The target is an SCP2 domain-containing protein from the Asgard group.

Target sequence: MTHDLLELMRERLAIGLEREATIDAIEGWERTAQLTLKEGPVYHFIVKDNTITLHEGPLDDADMRIQSDEETIRKLFLEEMSATAALFKRKLKVKGSTSDLMKLRHIF

Starting antibody Fv, numbered sequentially along each chain: VH: QVQLVQSGAEVKKPGASVKVSCKAFGYTLTDSLIHWVRQAPGQGLEWVGWIDFGDGDTRYAQKFQGRVTMTRDTSISTAYMELSRLRSDDTAVYYCARQYYVLFIAFDSWGQGTMVTVSS VL: DIQMTQSPSSVSASVGDRVTIACQASQYIDYDLNWYQQRPGKAPQLLIYAASNLQSGVPSRFSGSGSGTDFTLTINSLQPEDFATYYCQQSDNDPLTFGGGTKLEIK

Predicted complex (target, then binder):
């Protein structure tokens, strides 16, 4: 078990970005997402230049707003739960424009 | 198009159990939640719970916790809802409804409903 | 639990009329609000999801608006097939809950 969620997310994100499927999915896409955890921490992701970077703190006017809890986020990054399952079971919420959310559906 | 076909009407006595089936035709349910919603005569809609057809996970409204069991048989594309210790106020039409959209929680397909009558 | 309050509980209207139905949530639910139509003796059918998105196959005379706690379903130029009961439903938190319904009757 990793003690620090931020460290886990950075490690798993770096691994994911080595995958061709991940790079193909984000090719040309420029978007921002804020992740808010029930426990309090807030993070944001920037998708740009065929990569994803993770930052601490809120991001005003993020394109997408993600809400979850620490346990669910750990499971998602450890691949112990699929994003689809988490969304259906309401352990993960994603808000944004209809067009942005429809693009996310294709990634899954 | 997915069609959801439910089992026929049931008449039960108080204290008995009922098991309603919901079968999908045309497509599989593997990436769907099946919700159950009931409607007492002349009344509105009340959510009972859902089952994840893919892995069998369930969630029930607290009002039904301990009396309802939802199961599925993936080989015949069928979901089930069993309600035990029936009382007269369980008399209702029971609907199954599909949630297909991953990012939008809405019931885009409904079964025709199953009338369950509980009378002495 | 999130309580959903619909108004009015019933309305009489004529073909061609414009009808507005209100739905209020007991707490903030962002845009997580759906509208269903139920004709007598039939299962409900989805009209509007995520407050304002028209379900495929639903006539454009139906529209939804609102966010937060206050939502509206509008039917422009009522048709004979629109005489039914309409339910709002929040999808923000379990248990998923419905409004009490609005019965739309022919005048």
């Amino acid at each position: 078990m990793t003690h620090d969620l931020l460290e886990l997310m950075r490690e798993r994100l770096a691994i994911g970005l080595e995958r061709e499927a991940t790079i193909d999915a984000i090719e040309g896409w420029e978007r921002t997402a804020q992740l808010t955890l029930k426990e309090g921490p807030v993070y944001h992701f920037i998708v740009k230049d065929n990569t994803i970077t993770l930052h601490e703190g809120p991001l005003d006017d993020a394109d997408m707003r993600i809400q979850s809890d620490e346990e669910t986020i750990r499971k998602l990054f450890l691949e112990e739960m699929s994003a689809t399952a988490a969304l259906f079971k309401r352990k993960l919420k994603v808000k944004g424009s209809t067009s942005d959310l429809m693009k996310l559906r294709h990634i899954f | 198009q997915v069609q959801l076909v439910q089992s026929g009407a049931e008449v039960k006595k108080p204290g008995a159990s009922v098991k309603v089936s919901c079968k999908a035709f045309g497509y599989t349910l593997t990436d769907s939640l099946i919700h159950w919603v009931r409607q007492a005569p002349g009344q509105g809609l009340e959510w009972v719970g859902w089952i994840d057809f893919g892995d069998g996970d369930t969630r029930y409204a607290q009002k039904f916790q301990g009396r309802v069991t939802m199961t599925r048989d993936t080989s015949i594309s069928t979901a089930y809802m069993e309600l035990s210790r029936l009382r007269s106020d369980d008399t209702a039409v029971y609907y199954c409804a599909r949630q297909y959209y991953v990012l939008f929680i809405a019931f885009d397909s409904w079964g025709q409903g199953t009338m369950v009558t509980v009378s002495s | 639990d999130i309580q959903m309050t619909q108004s009015p509980s019933s309305v009489s209207a004529s073909v061609g009329d414009r009808v507005t139905i209100a739905c209020q949530a007991s707490q903030y639910i962002d845009y997580d609000l759906n509208w269903y139509q139920q004709r007598p003796g039939k299962a409900p059918q989805l009209l509007i999801y995520a407050a304002s998105n028209l379900q495929s196959g639903v006539p454009s005379r139906f529209s939804g608006s609102g966010s937060g706690t206050d939502f509206t379903l509008t039917i422009n130029s009522l048709q004979p097939e629109d005489f039914a009961t309409y339910y709002c439903q929040q999808s923000d938190n379990d248990p998923l809950t419905f409004g009490g319904g609005t019965k739309l009757e022919i005048k």

All structures and binding effects described here are computed predictions, not measurements.

## Mutant 1: light S91T

Light S91, in CDR-L3, hydrogen-bonds through its backbone to target R90. The predicted effect of S91T on binding is a probable wash. The threonine keeps no steady contact, which suggests that the bond is dispensable. The starting design remains the incumbent.

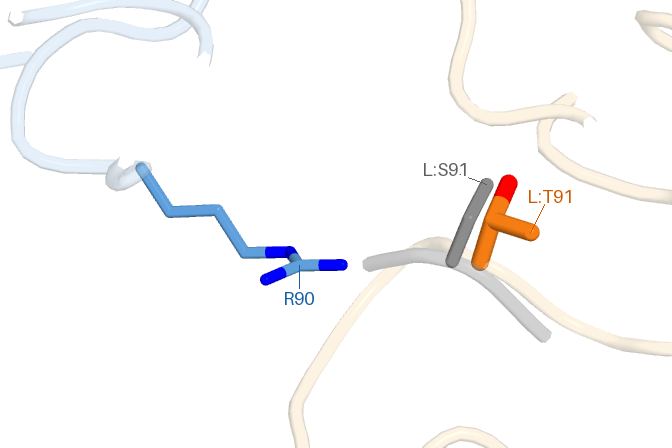
Light S91T near target R90, with the old side chain gray, the new one orange and the target residue blue. Dashes in these pictures mark polar contacts in a single prediction; a bond that most other predictions lack is treated as absent in the text.

## Mutant 2: heavy Y101D

Heavy Y101, in CDR-H3, has no stable contact with the target. Edited by Y101D, the antibody is predicted to bind far more strongly. The aspartate forms a salt bridge with target R105, and heavy L103 gains packing against target R105 and F108. Pairing with this helical arginine probably helps seat the loop. The mutant becomes the incumbent.

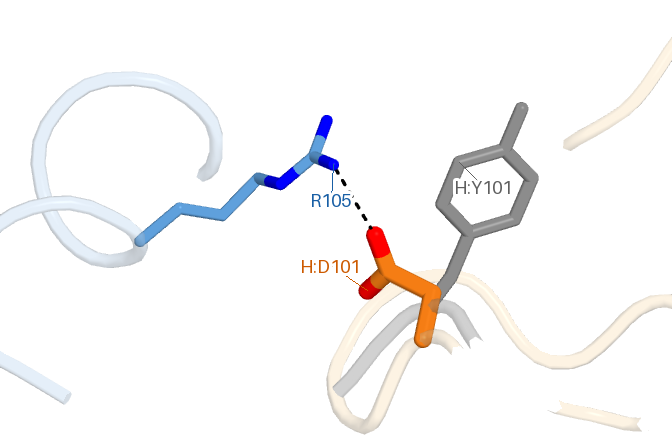
Heavy Y101D with target R105.

## Mutant 3: light D92S

Light D92, in CDR-L3, makes a salt bridge with target K95 and a backbone hydrogen bond to target K93. Computed against the incumbent, D92S is strongly negative for binding. The mutant cannot be placed reliably on the target, so its contacts are unknown. Loss of the negative charge facing these strand lysines is the likely cause, and D92 is retained.

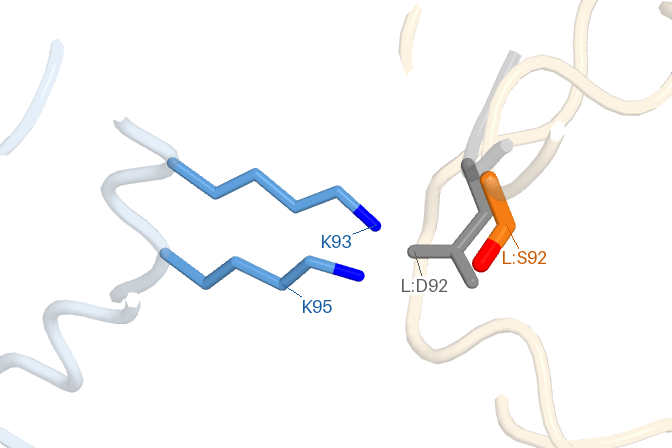
Light D92S laid onto the incumbent's pose, with target K93 and K95.

## Mutant 4: heavy D31E

Heavy D31, in CDR-H1, only grazes target F88. Given D31E, predicted binding stays level. The glutamate is just as marginal a contact, and its extra length apparently reaches no new partner. The incumbent is unchanged.

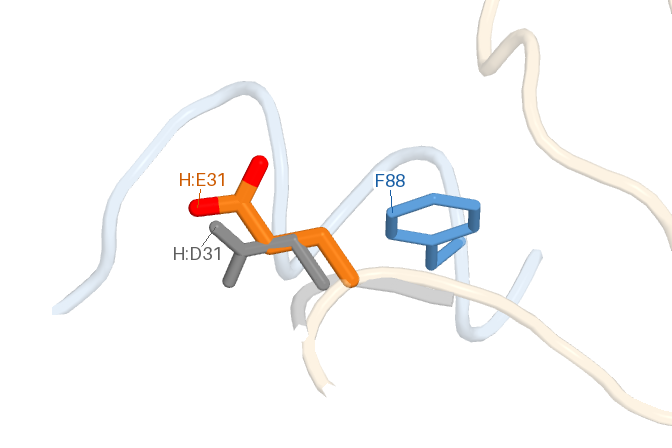
Heavy D31E with target F88.

## Mutant 5: light D32N

Light D32, in CDR-L1, forms a salt bridge with target K95. In the calculation, D32N appears to compromise binding severely. No dependable bound arrangement emerges. Asparagine keeps the size of aspartate but removes its charge, so the ion pair is probably what matters. The swap is set aside.

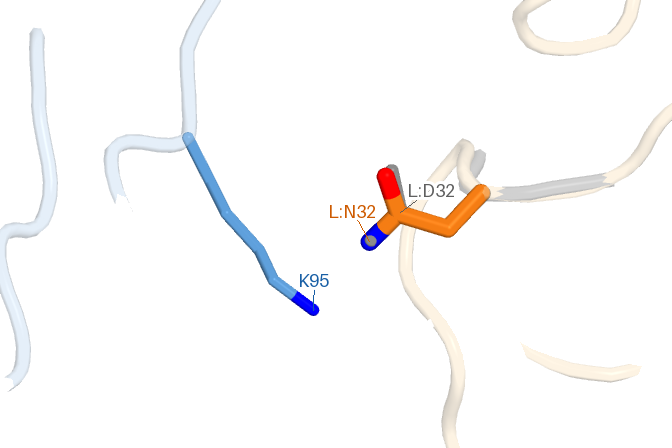
Light D32N laid onto the incumbent's pose, with target K95.

## Mutant 6: heavy D52E

Heavy D52, in CDR-H2, is salt-bridged to target K89. If we introduce D52E, we expect steady binding. The glutamate keeps the bridge, presumably because the flexible lysine accommodates a longer partner. The incumbent stands.

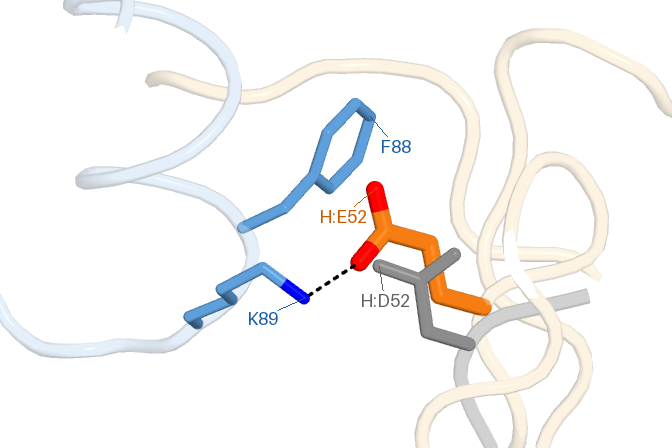
Heavy D52E with target F88 and K89.

## Mutant 7: heavy V102P

Heavy V102, in CDR-H3, rests against target L87 and F88. The modelled effect of V102P on binding is a probable improvement. The proline keeps both contacts and also packs against target T84. Its nonpolar ring suits this helical patch and may restrain the loop in its bound shape. The swap joins heavy Y101D in the new incumbent.

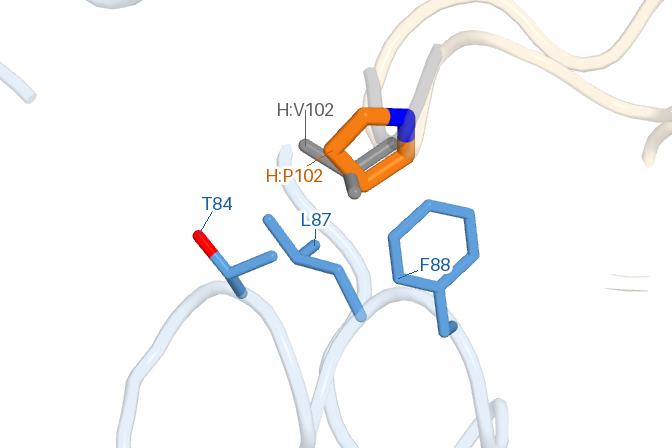
Heavy V102P with target T84, L87 and F88.

## Mutant 8: heavy D31G

Heavy D31 still lies at the fringe of target F88. Edited by D31G, the antibody is predicted to bind about as strongly as the incumbent. The glycine also makes only faint contact. Since neither lengthening nor removing the side chain has much effect, it probably contributes little. The swap is not carried forward.

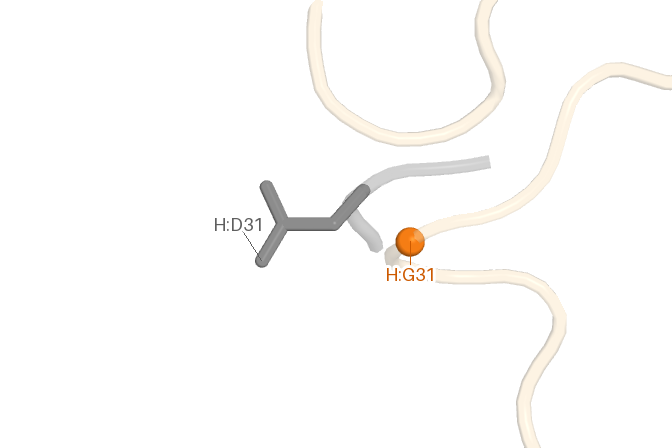
Heavy D31G, with no target residue near enough to be drawn.

## Mutant 9: light N93D

Light N93, in CDR-L3, brushes target K93. Computed against the incumbent, N93D is flat for binding. The aspartate makes no lasting contact, which suggests that an acid merely near a lysine adds little unless the two pair. The incumbent keeps N93.

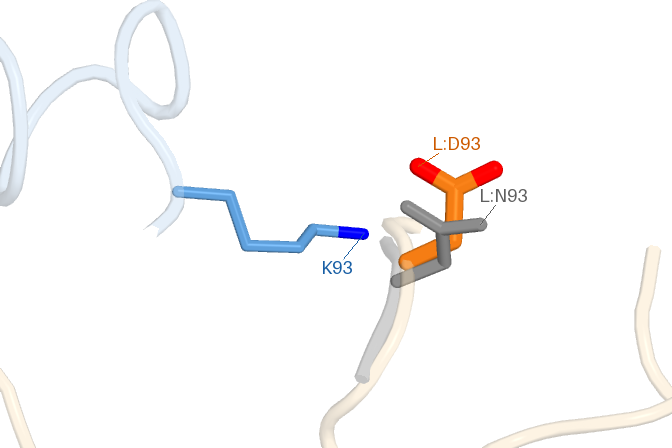
Light N93D with target K93.

## Mutant 10: heavy L33F

Heavy L33, in CDR-H1, packs against target F88. Given L33F, predicted binding drops. The phenylalanine contacts both target F88 and K89, but heavy R59 and light D94 lose their packing against target R90. The larger ring may shift the interface enough to cost more than it adds. The leucine is retained.

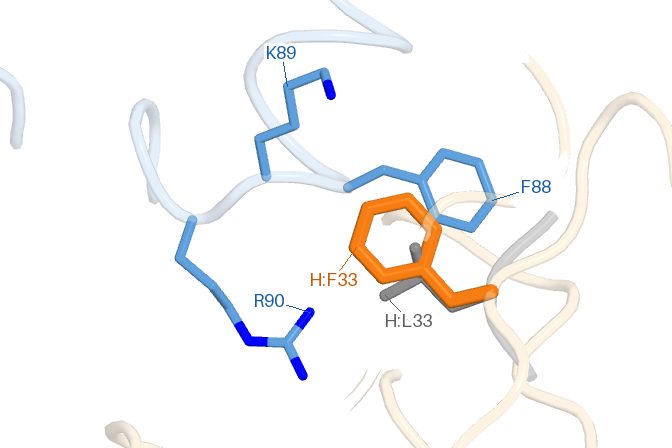
Heavy L33F with target F88, K89 and R90.

## Mutant 11: heavy I105D

Heavy I105, in CDR-H3, makes only glancing contact with target R90 in the incumbent. By prediction, I105D appears to be neutral. The aspartate stays at the edge of R90 without forming a salt bridge. Elsewhere, heavy D57 trades its bridge with target K89 for packing, and target R90 loses its packing with heavy R59 and its hydrogen bond with heavy Q99. The contacts do not explain why these losses cost so little. The incumbent stands.

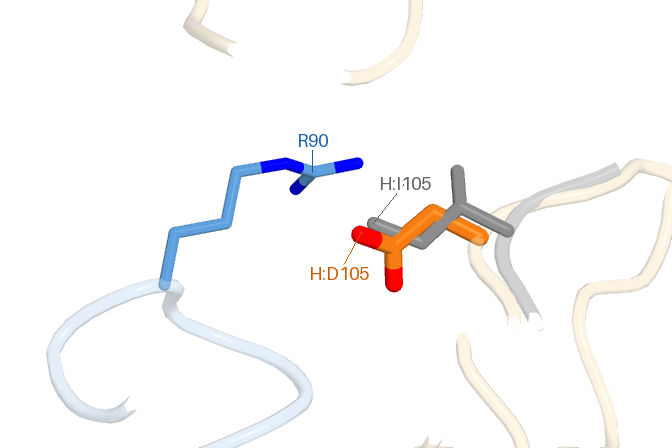
Heavy I105D with target R90.

## Mutant 12: heavy L103N

Heavy L103, in CDR-H3, lies against target L87 and R105. If we introduce L103N, we expect binding to hold steady. The asparagine keeps only the L87 contact, and light D30 loses its salt bridge with target K95. Both lost contacts seem expendable here, although the structure gives no clear reason. The incumbent keeps the leucine.

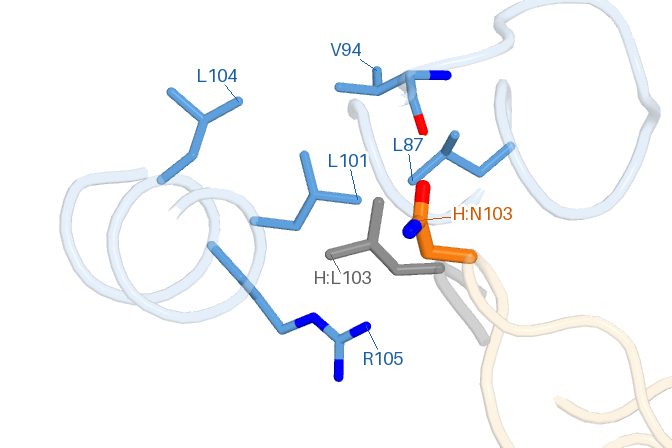
Heavy L103N with target L87, V94, L101, L104 and R105.

## Mutant 13: heavy Q99W

Heavy Q99, in CDR-H3, packs against target F88 and hydrogen-bonds to target R90. The prediction for Q99W is probably no change in binding. The tryptophan keeps the F88 contact but not the hydrogen bond, and heavy R59 no longer packs against R90. Meanwhile, heavy L33 and D52 gain packing with target K89, and the light S91 backbone bonds to R90. Gains and losses plausibly cancel, and the swap is not adopted.

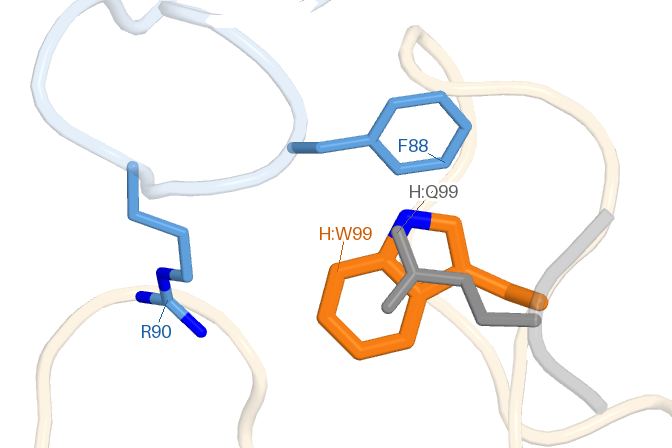
Heavy Q99W with target F88 and R90.

## Mutant 14: light D92G

In the incumbent, light D92 forms salt bridges with target K93 and K95, along with its backbone hydrogen bond to K93. Edited by D92G, the antibody is predicted to bind far less strongly. Its placement on the target becomes uncertain. Glycine may loosen the loop, but the similar result with serine points to the missing carboxylate as the shared cause. D92 stays.

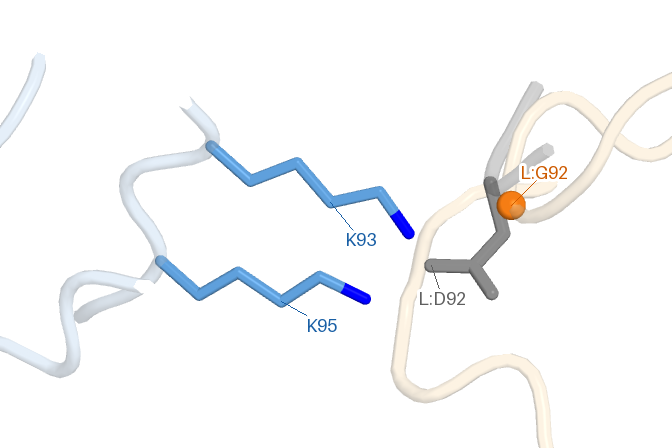
Light D92G laid onto the incumbent's pose, with target K93 and K95.

## Mutant 15: heavy Y100P

Heavy Y100, in CDR-H3, scarcely reaches target F88. Computed against the incumbent, Y100P is positive for binding. The proline is equally peripheral, so direct contacts do not account for the gain. It may stiffen the backbone leading into heavy D101 and P102. The mutant becomes the incumbent.

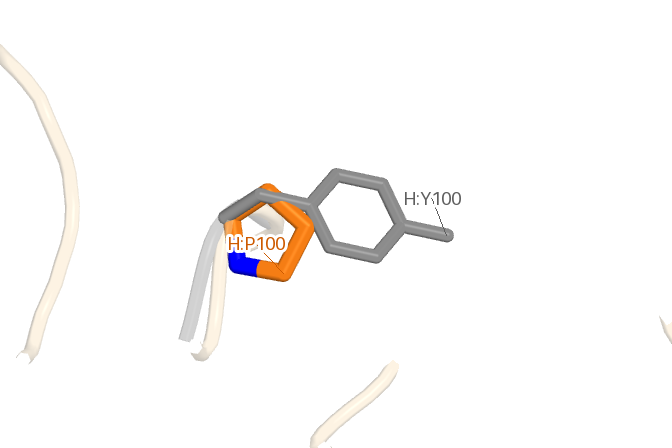
Heavy Y100P, with no target residue near enough to be drawn.

## Final design and predicted preferences

The best design carries heavy Y100P, Y101D and V102P, and is predicted to bind far better than the start.

Final sequence: VH: QVQLVQSGAEVKKPGASVKVSCKAFGYTLTDSLIHWVRQAPGQGLEWVGWIDFGDGDTRYAQKFQGRVTMTRDTSISTAYMELSRLRSDDTAVYYCARQPDPLFIAFDSWGQGTMVTVSS VL: DIQMTQSPSSVSASVGDRVTIACQASQYIDYDLNWYQQRPGKAPQLLIYAASNLQSGVPSRFSGSGSGTDFTLTINSLQPEDFATYYCQQSDNDPLTFGGGTKLEIK

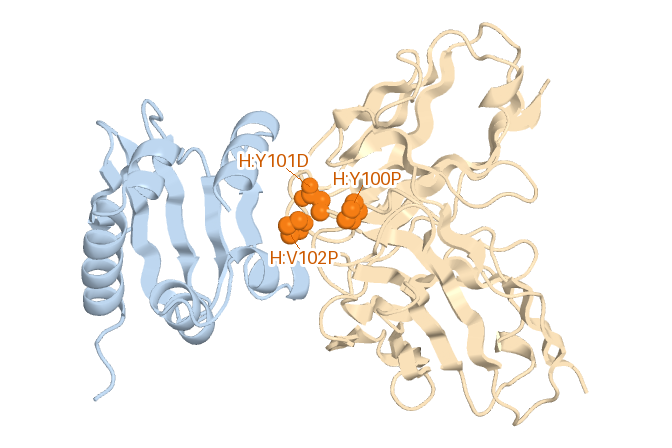
The final complex, with the target pale blue, the antibody pale orange and side chains that differ from the start as orange spheres.

The predictions favor, above all, acids that pair directly with the target's basic residues: light D32 and D92 with target K95, and heavy D101 with target R105. Heavy D52, D55 and D57 surround target K89, and either acid serves at heavy 52. Light D30 bridges to target R65 and K95, and light D94 to target R90, although neither position is varied here.

Against target L87 and F88, the predictions favor modest nonpolar side chains, with leucine at heavy 33 and proline at heavy 102. Proline at heavy 100 also helps, possibly through loop shape. Heavy F104, also untested, covers target T98, L101 and M102, while heavy 103 tolerates asparagine.

The changes to avoid are removing the charge at light 32 or 92 and enlarging heavy 33 to phenylalanine. Extra acids that form no salt bridge, as at light 93 and heavy 105, bring no predicted benefit.